# Side-chain swaps in a minibinder against a molluscan HARBI1

The target is putative nuclease HARBI1 isoform X1, from Mollusca.

Target sequence: MKTKFYRIANFPNVIGCIDGVLIGIQTPYQDEASYVSRKGFHALNVQAIADAEMKFINVVIRWPGSTHDSFILTNSNISNELEQRNNGWLLGDSGYALKNWLMTPFMHPVNVQQQRYNSAHARTRNIVERSFGVLKSRFRCLDRSGGHLSYQPKKAVHIIGACFSLHNFATEKKMPVPNHDDDDNHDDENNVAMQQPAGRAQEIRNHIASRF

Starting binder sequence: MRRRRFRVELTITDPDGNVYITIYNGFEIIEIEDDDDPDLVTNGILDIVDGNTVTFTFEWAGFTVDARFTEV

In silico complex, binder last:
Amino acid sequence: MKTKFYRIANFPNVIGCIDGVLIGIQTPYQDEASYVSRKGFHALNVQAIADAEMKFINVVIRWPGSTHDSFILTNSNISNELEQRNNGWLLGDSGYALKNWLMTPFMHPVNVQQQRYNSAHARTRNIVERSFGVLKSRFRCLDRSGGHLSYQPKKAVHIIGACFSLHNFATEKKMPVPNHDDDDNHDDENNVAMQQPAGRAQEIRNHIASRF
Amino acid sequence: MRRRRFRVELTITDPDGNVYITIYNGFEIIEIEDDDDPDLVTNGILDIVDGNTVTFTFEWAGFTVDARFTEV
Repeated sequence: MKTKFYRIANFPNVIGCIDGVLIGIQTPYQDEASYVSRKGFHALNVQAIADAEMKFINVVIRWPGSTHDSFILTNSNISNELEQRNNGWLLGDSGYALKNWLMTPFMHPVNVQQQRYNSAHARTRNIVERSFGVLKSRFRCLDRSGGHLSYQPKKAVHIIGACFSLHNFATEKKMPVPNHDDDDNHDDENNVAMQQPAGRAQEIRNHIASRF
Repeated sequence: MRRRRFRVELTITDPDGNVYITIYNGFEIIEIEDDDDPDLVTNGILDIVDGNTVTFTFEWAGFTVDARFTEV
């Protein structure tokens, strides 16, 4: 897996790319306000980790659409597992906190090496955005243009889980992708993670950048 | 606080009757547990009574898909 990621943009030791995706649902009977996403519709915020073959290796389906991506990760089993491993890192956007196992962009790159790091980071992380695009092309009920899931959160989570699993099956079988929009335009460019002390994580990121 | 993970098993039957079984263990369907509410524990509708298993069947791309979610 690390070798396949390296071939994308020379970013070393990547084990996956993480992002959240908003999946529209029917107006919930309870806690409606928490499900209103920043984009103004009722949603679940689904965390996924994609591999270099555009397959989902981790999916967290539980959280209302107003939930921040970093909160979902902190409250997932995968964060505990990654804290105990020294086996590479995820790539996440600036909405995540920098950690020893999660590399984020430099918010204010101060030299050419940090700029090249950010470029390689963005090109490598495009895999998770493309994976969501393919998913939504296969399962139009997950895409806003196809409507929304006409289910309460409890039922919706299982339907979404089946769609992610079928995506992996279809990808393994190399099934053709219906009218796929390969545009990497992610709608949310103003995400800024809360600053956290990350001394060793900063050293790791600086070391990676020094090799660009 | 308990974090509930599910093993996702799909039994996929193609139009010619060939059957494929695929299993994904990295899926987390996490629910904050409410005490004494079995619907929240099971995450909705049960087609098979097993307390920690959710099943349903649907059609997709000409395939018949039997989904089974088992808490691990």

All structures and binding changes here come from a model's predictions for each variant, with nothing measured experimentally.

## Mutant 1

Q: With the starting binder as the reference, what does p.Ile30Val do in its third strand?

A: It is predicted to leave stability about the same. Valine still rests against target Arg62, and a backbone hydrogen bond to target Ile61 appears, so the extra carbon seems dispensable. Only a favorable swap replaces the reference, so Ile30 stays.

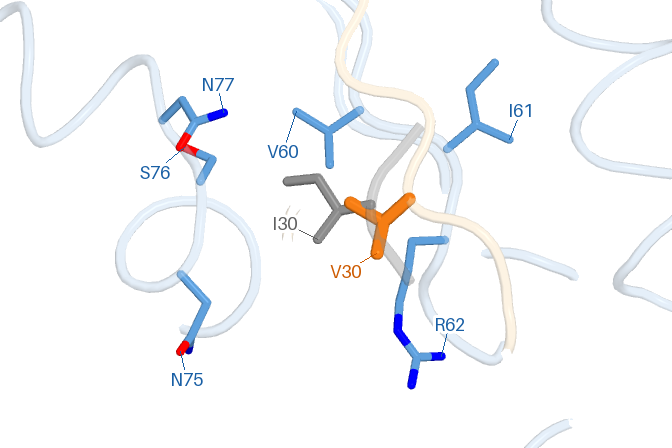
The p.Ile30Val swap near target Ile61 and Arg62, with the old side chain gray, the new one orange and target residues blue. Only one of the repeated predictions is pictured each time, with dashes for its possible hydrogen bonds; the description keeps to bonds found in a majority of the models.

## Mutant 2

Q: What if the next binder residue becomes aromatic, with p.Glu31Trp?

A: The swap is computed to be neutral. Glutamate only grazes target Arg62, and tryptophan only grazes target Lys154 and His158, so the large ring apparently finds little to cover.

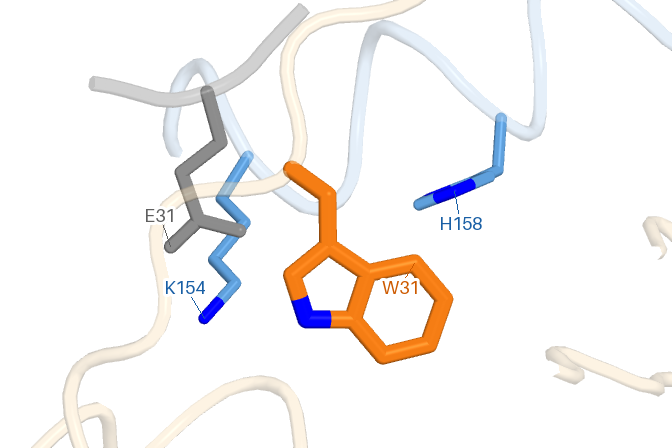
The p.Glu31Trp swap near target Lys154 and His158, with the old binder overlaid on the new pose.

## Mutant 3

Q: How does p.Asn43Gln, which lengthens an amide in a binder loop, fare?

A: Predicted stability hardly moves. Asparagine brushes target Lys154, while glutamine makes no lasting contact, suggesting there is little here to lose.

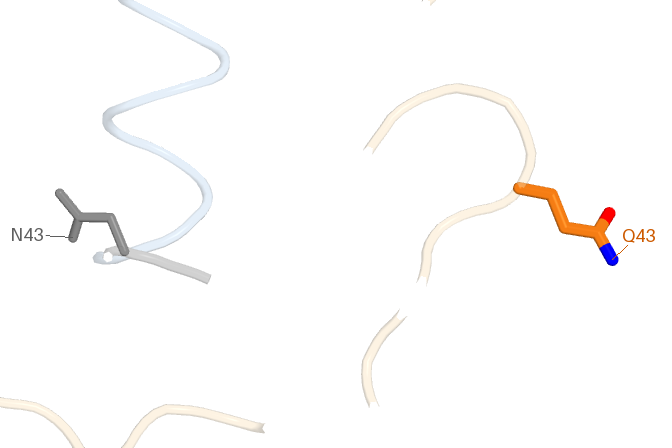
The p.Asn43Gln swap, with the old binder overlaid on the new pose and no target residue near enough to draw.

## Mutant 4

Q: What follows from p.Glu28Met in the binder's third strand?

A: It is predicted to destabilize the complex. Glu28 pairs its backbone with target Val59 and Ile61, lies against Val60, and hydrogen-bonds to both the backbone and side chain of target Asn77. The mutant cannot be placed reliably, so its contacts are unknown. Methionine lacks the carboxylate, which probably helps anchor this strand pairing.

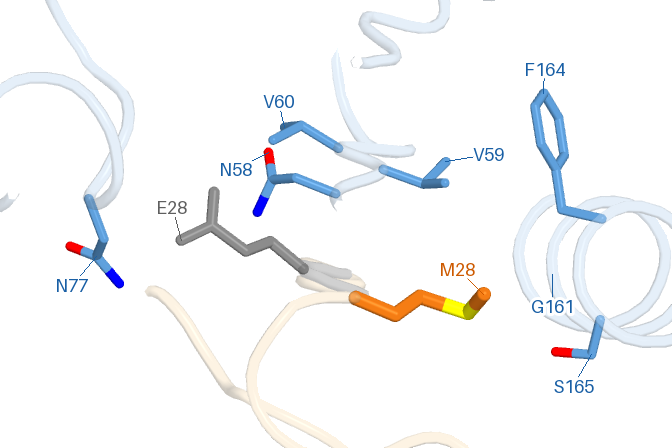
The p.Glu28Met swap near target Val59, Val60 and Asn77.

## Mutant 5

Q: Does a hydroxyl in the binder's fifth strand, from p.Val54Thr, change anything?

A: Computed binding is about the same. Valine touches target His158, whereas threonine has no steady partner; elsewhere, binder Trp60 picks up target Ala170. The valine contact appears to be a minor one.

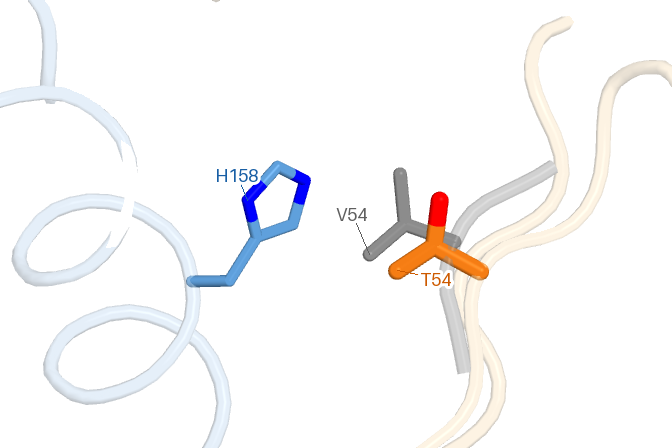
The p.Val54Thr swap beside target His158.

## Mutant 6

Q: Further along that strand, what is the effect of p.Trp60Met?

A: It is computed to be strongly unfavorable. Tryptophan sits against a hydrophobic patch of target Phe139, Leu166 and Met175, and with methionine no dependable binding arrangement emerges. A slender, flexible chain probably cannot cover the patch as the broad ring does.

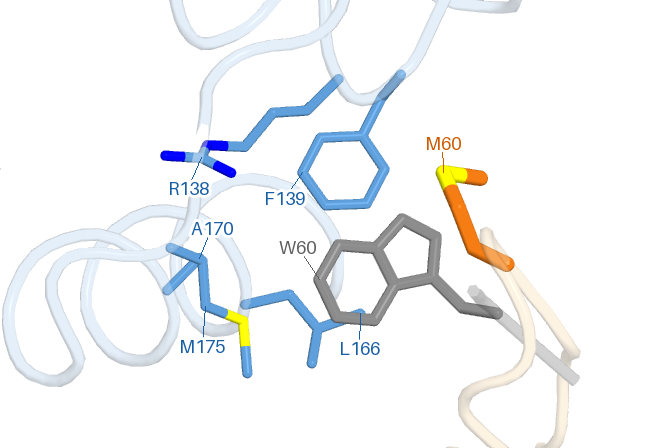
The p.Trp60Met swap among target Phe139, Leu166 and Met175.

## Mutant 7

Q: And p.Trp60Gln at the same position?

A: This is predicted to destabilize the complex greatly, again leaving the binder's placement uncertain. Glutamine offers an NH group, as tryptophan does, but little nonpolar surface. Taken together, the two swaps suggest that the ring's size and shape matter.

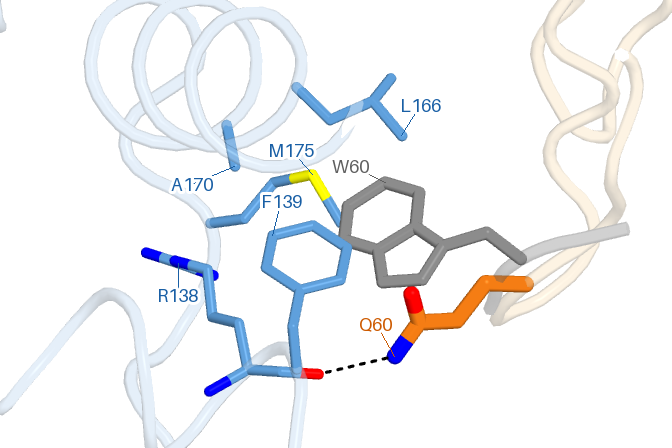
The p.Trp60Gln swap among target Phe139, Leu166 and Met175.

## Mutant 8

Q: What happens when p.Asp39Gly removes a charge from a binder loop?

A: The computed effect is negligible. Neither residue keeps hold of the target in these models, which likely explains the tolerance.

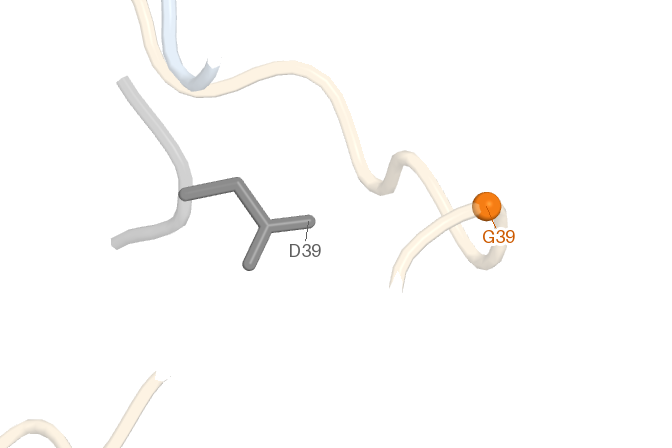
The p.Asp39Gly swap, with the old binder superimposed on the new pose and no target residue within drawing range.

## Mutant 9

Q: How does the complex respond to p.Val65Trp in the binder's sixth strand?

A: A large destabilization is predicted. Valine meets target Leu166, which binder Leu10, Ile12, Phe58 and Trp60 also touch. The mutant yields no trustworthy pose, but a plausible reading is that tryptophan overcrowds an already filled cluster.

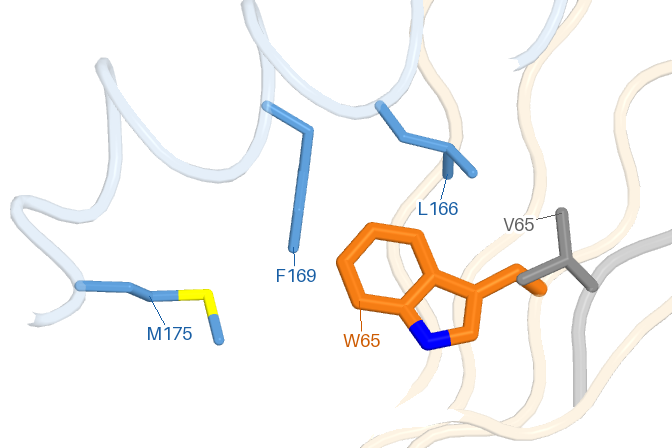
The p.Val65Trp swap near target Leu166, Phe169 and Met175.

## Mutant 10

Q: Back in the binder's third strand, what does p.Ile29Thr do?

A: It is computed to make little difference. Isoleucine leans on target Val157, while threonine merely skims target Ile61 and Arg62. That hydrophobic contact seems to contribute little in this reference.

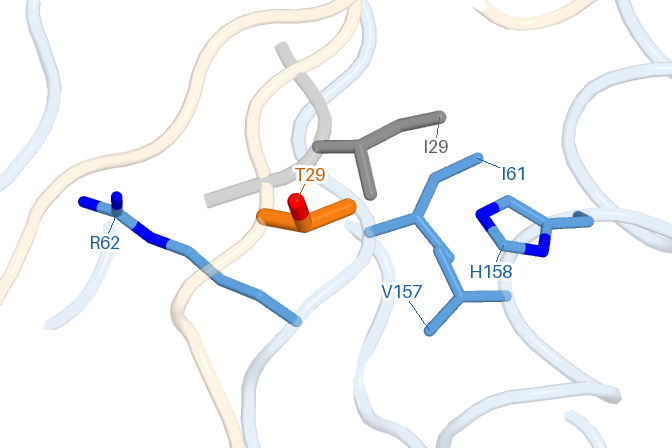
The p.Ile29Thr swap near target Ile61, Arg62 and Val157.

## Mutant 11

Q: What comes of adding one carbon in the binder's first strand, with p.Val8Ile?

A: The swap is predicted to stabilize the complex, and this mutant becomes the reference. Valine scarcely reaches target Ser165, whereas isoleucine settles against Gly161 and Ala162 on the target helix. These small residues probably leave a hollow that the longer side chain fills.

Other contacts shift too. Binder Glu31 gains a salt bridge to target Lys154, binder Arg5 loses one to target Glu81, and binder Phe69 gives up the two residues that Ile8 now covers.

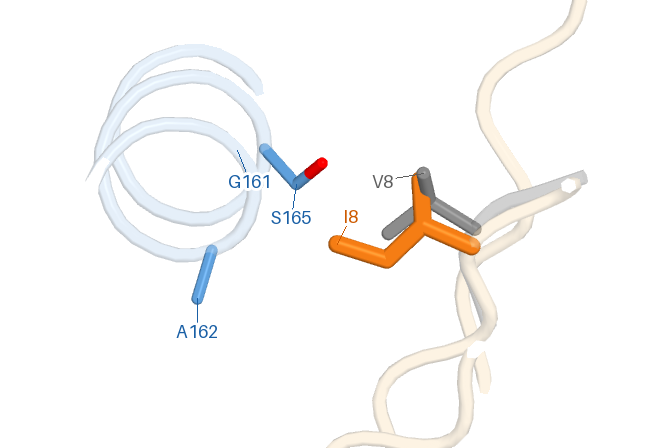
The p.Val8Ile swap beside target Gly161, Ala162 and Ser165.

## Mutant 12

Q: What if p.Ile32Asp puts a charge in the binder's third strand?

A: It is computed to be favorable, and joins Ile8 in the reference. Isoleucine contacts target Arg62 and Pro153. Aspartate keeps the Arg62 contact and adds a salt bridge to it, probably a better match for that positive side chain. Binder Arg3 also ends up close to target Arg62, a pairing of like charges that the aspartate may help offset.

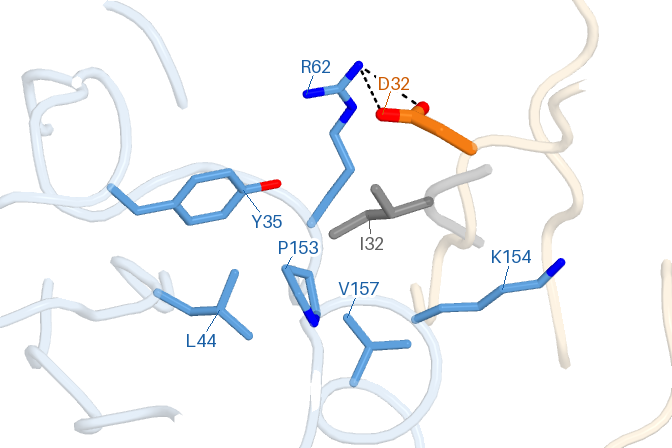
The p.Ile32Asp swap near target Arg62 and Pro153.

## Mutant 13

Q: How does a nonpolar residue fare in the binder loop, with p.Asn43Leu?

A: Predicted stability is essentially unchanged. In the current reference, asparagine lies against target Tyr151, and leucine does the same. Neither replacement tried here reveals a preference.

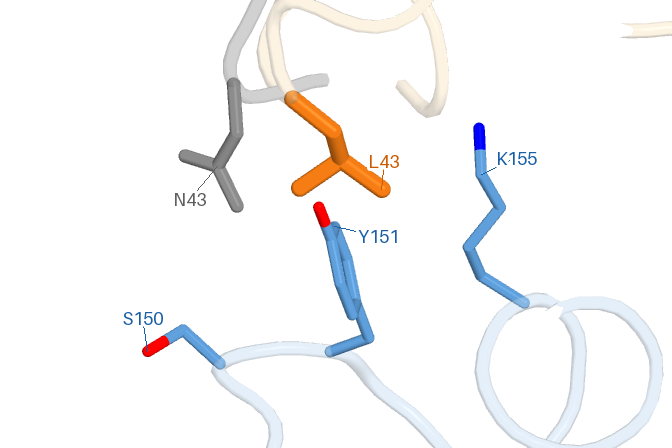
The p.Asn43Leu swap near target Ser150, Tyr151 and Lys155.

## Mutant 14

Q: What is the result of p.Tyr20Phe in the binder's second strand?

A: It is computed to be neutral. Both rings rest on target Phe169 and Lys173, so the tyrosine hydroxyl appears to add little.

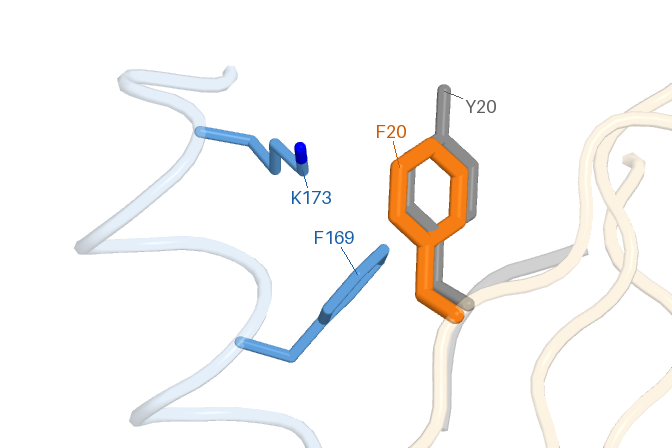
The p.Tyr20Phe swap beside target Phe169 and Lys173.

## Mutant 15

Q: What does p.Asp32Gly do in the binder's third strand?

A: It is predicted to destabilize the complex severely, so Asp32 stays. Glycine loses both the packing and the salt bridge with target Arg62, and binder Phe6 loses target His158. With aspartate also outranking isoleucine, the charge pair looks valuable, though glycine's flexibility may additionally loosen the strand.

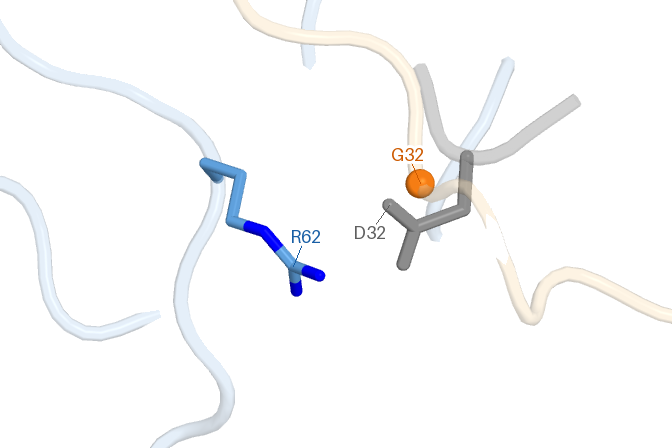
The p.Asp32Gly swap beside target Arg62.

## Mutant 16

Q: And glycine in the binder's first strand, with p.Leu10Gly?

A: The computed effect is highly unfavorable. Leucine nestles against target Ser165 and Leu166, and without it the model finds no convincing placement. Removing the side chain likely opens a cavity in the hydrophobic cluster and may weaken the binder's own sheet.

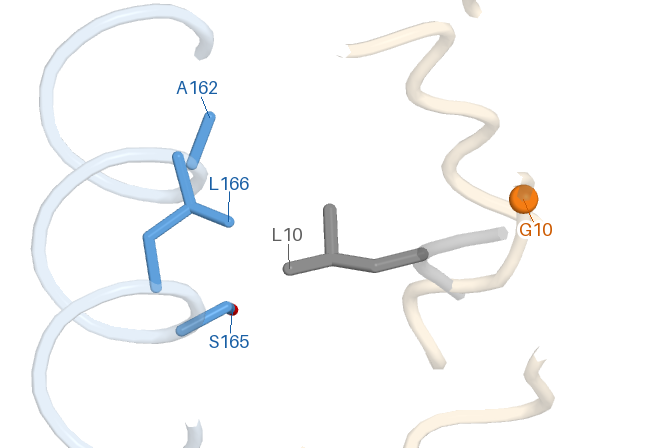
The p.Leu10Gly swap near target Ala162, Ser165 and Leu166.

## Mutant 17

Q: What happens when p.Asp47Phe places a ring in a binder loop?

A: It is predicted to stabilize the complex and is carried forward. Aspartate has no persistent target partner, while phenylalanine reaches target Tyr151, Lys155 and Ile159. Their ring and aliphatic carbons plausibly form a ledge suited to a nonpolar group. Binder Asp37 also gains contacts with target Gln152, Lys154 and Lys155, so some benefit may come from the loop settling closer.

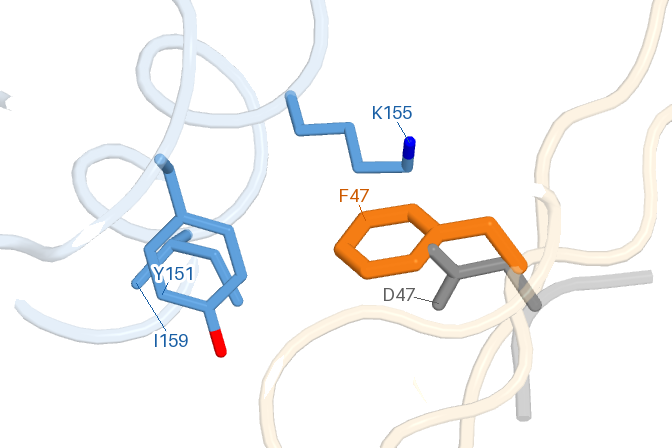
The p.Asp47Phe swap among target Tyr151, Lys155 and Ile159.

## What the predictions favor

The best design overall carries p.Val8Ile/p.Ile32Asp/p.Asp47Phe, and its predicted binding is far more favorable than that of the start.

Final binder sequence: MRRRRFRIELTITDPDGNVYITIYNGFEIIEDEDDDDPDLVTNGILFIVDGNTVTFTFEWAGFTVDARFTEV

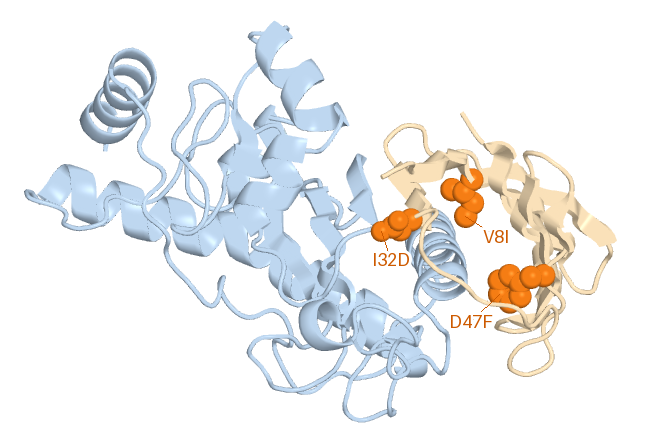
The whole final complex, with the target pale blue, the binder pale orange and the side chains from p.Val8Ile/p.Ile32Asp/p.Asp47Phe as orange spheres.

The predictions favor a closely fitted hydrophobic face against the target helix around Ala162 and Leu166. On the binder, this means isoleucine at 8, leucine at 10, a broad tryptophan at 60 and a compact valine at 65. Binder Phe27, Phe56 and Phe58 also line this helix, though no swap tests them. A phenylalanine at binder position 47 extends the nonpolar contact to target Tyr151 and Ile159.

Along the binder's third strand, which pairs with target Val59 and Ile61, the predictions favor acidic side chains with specific partners: Glu28 for target Asn77, and Asp32 for target Arg62.

They disfavor removing those carboxylates, shrinking binder Leu10 or Trp60, and forcing a bulky ring into position 65. Binder positions 20, 29, 30, 31, 39, 43 and 54 tolerate the swaps tried, without a predicted gain. That tolerance may depend on the reference, since binder Glu31 and Asp39 both engage the target in the final model.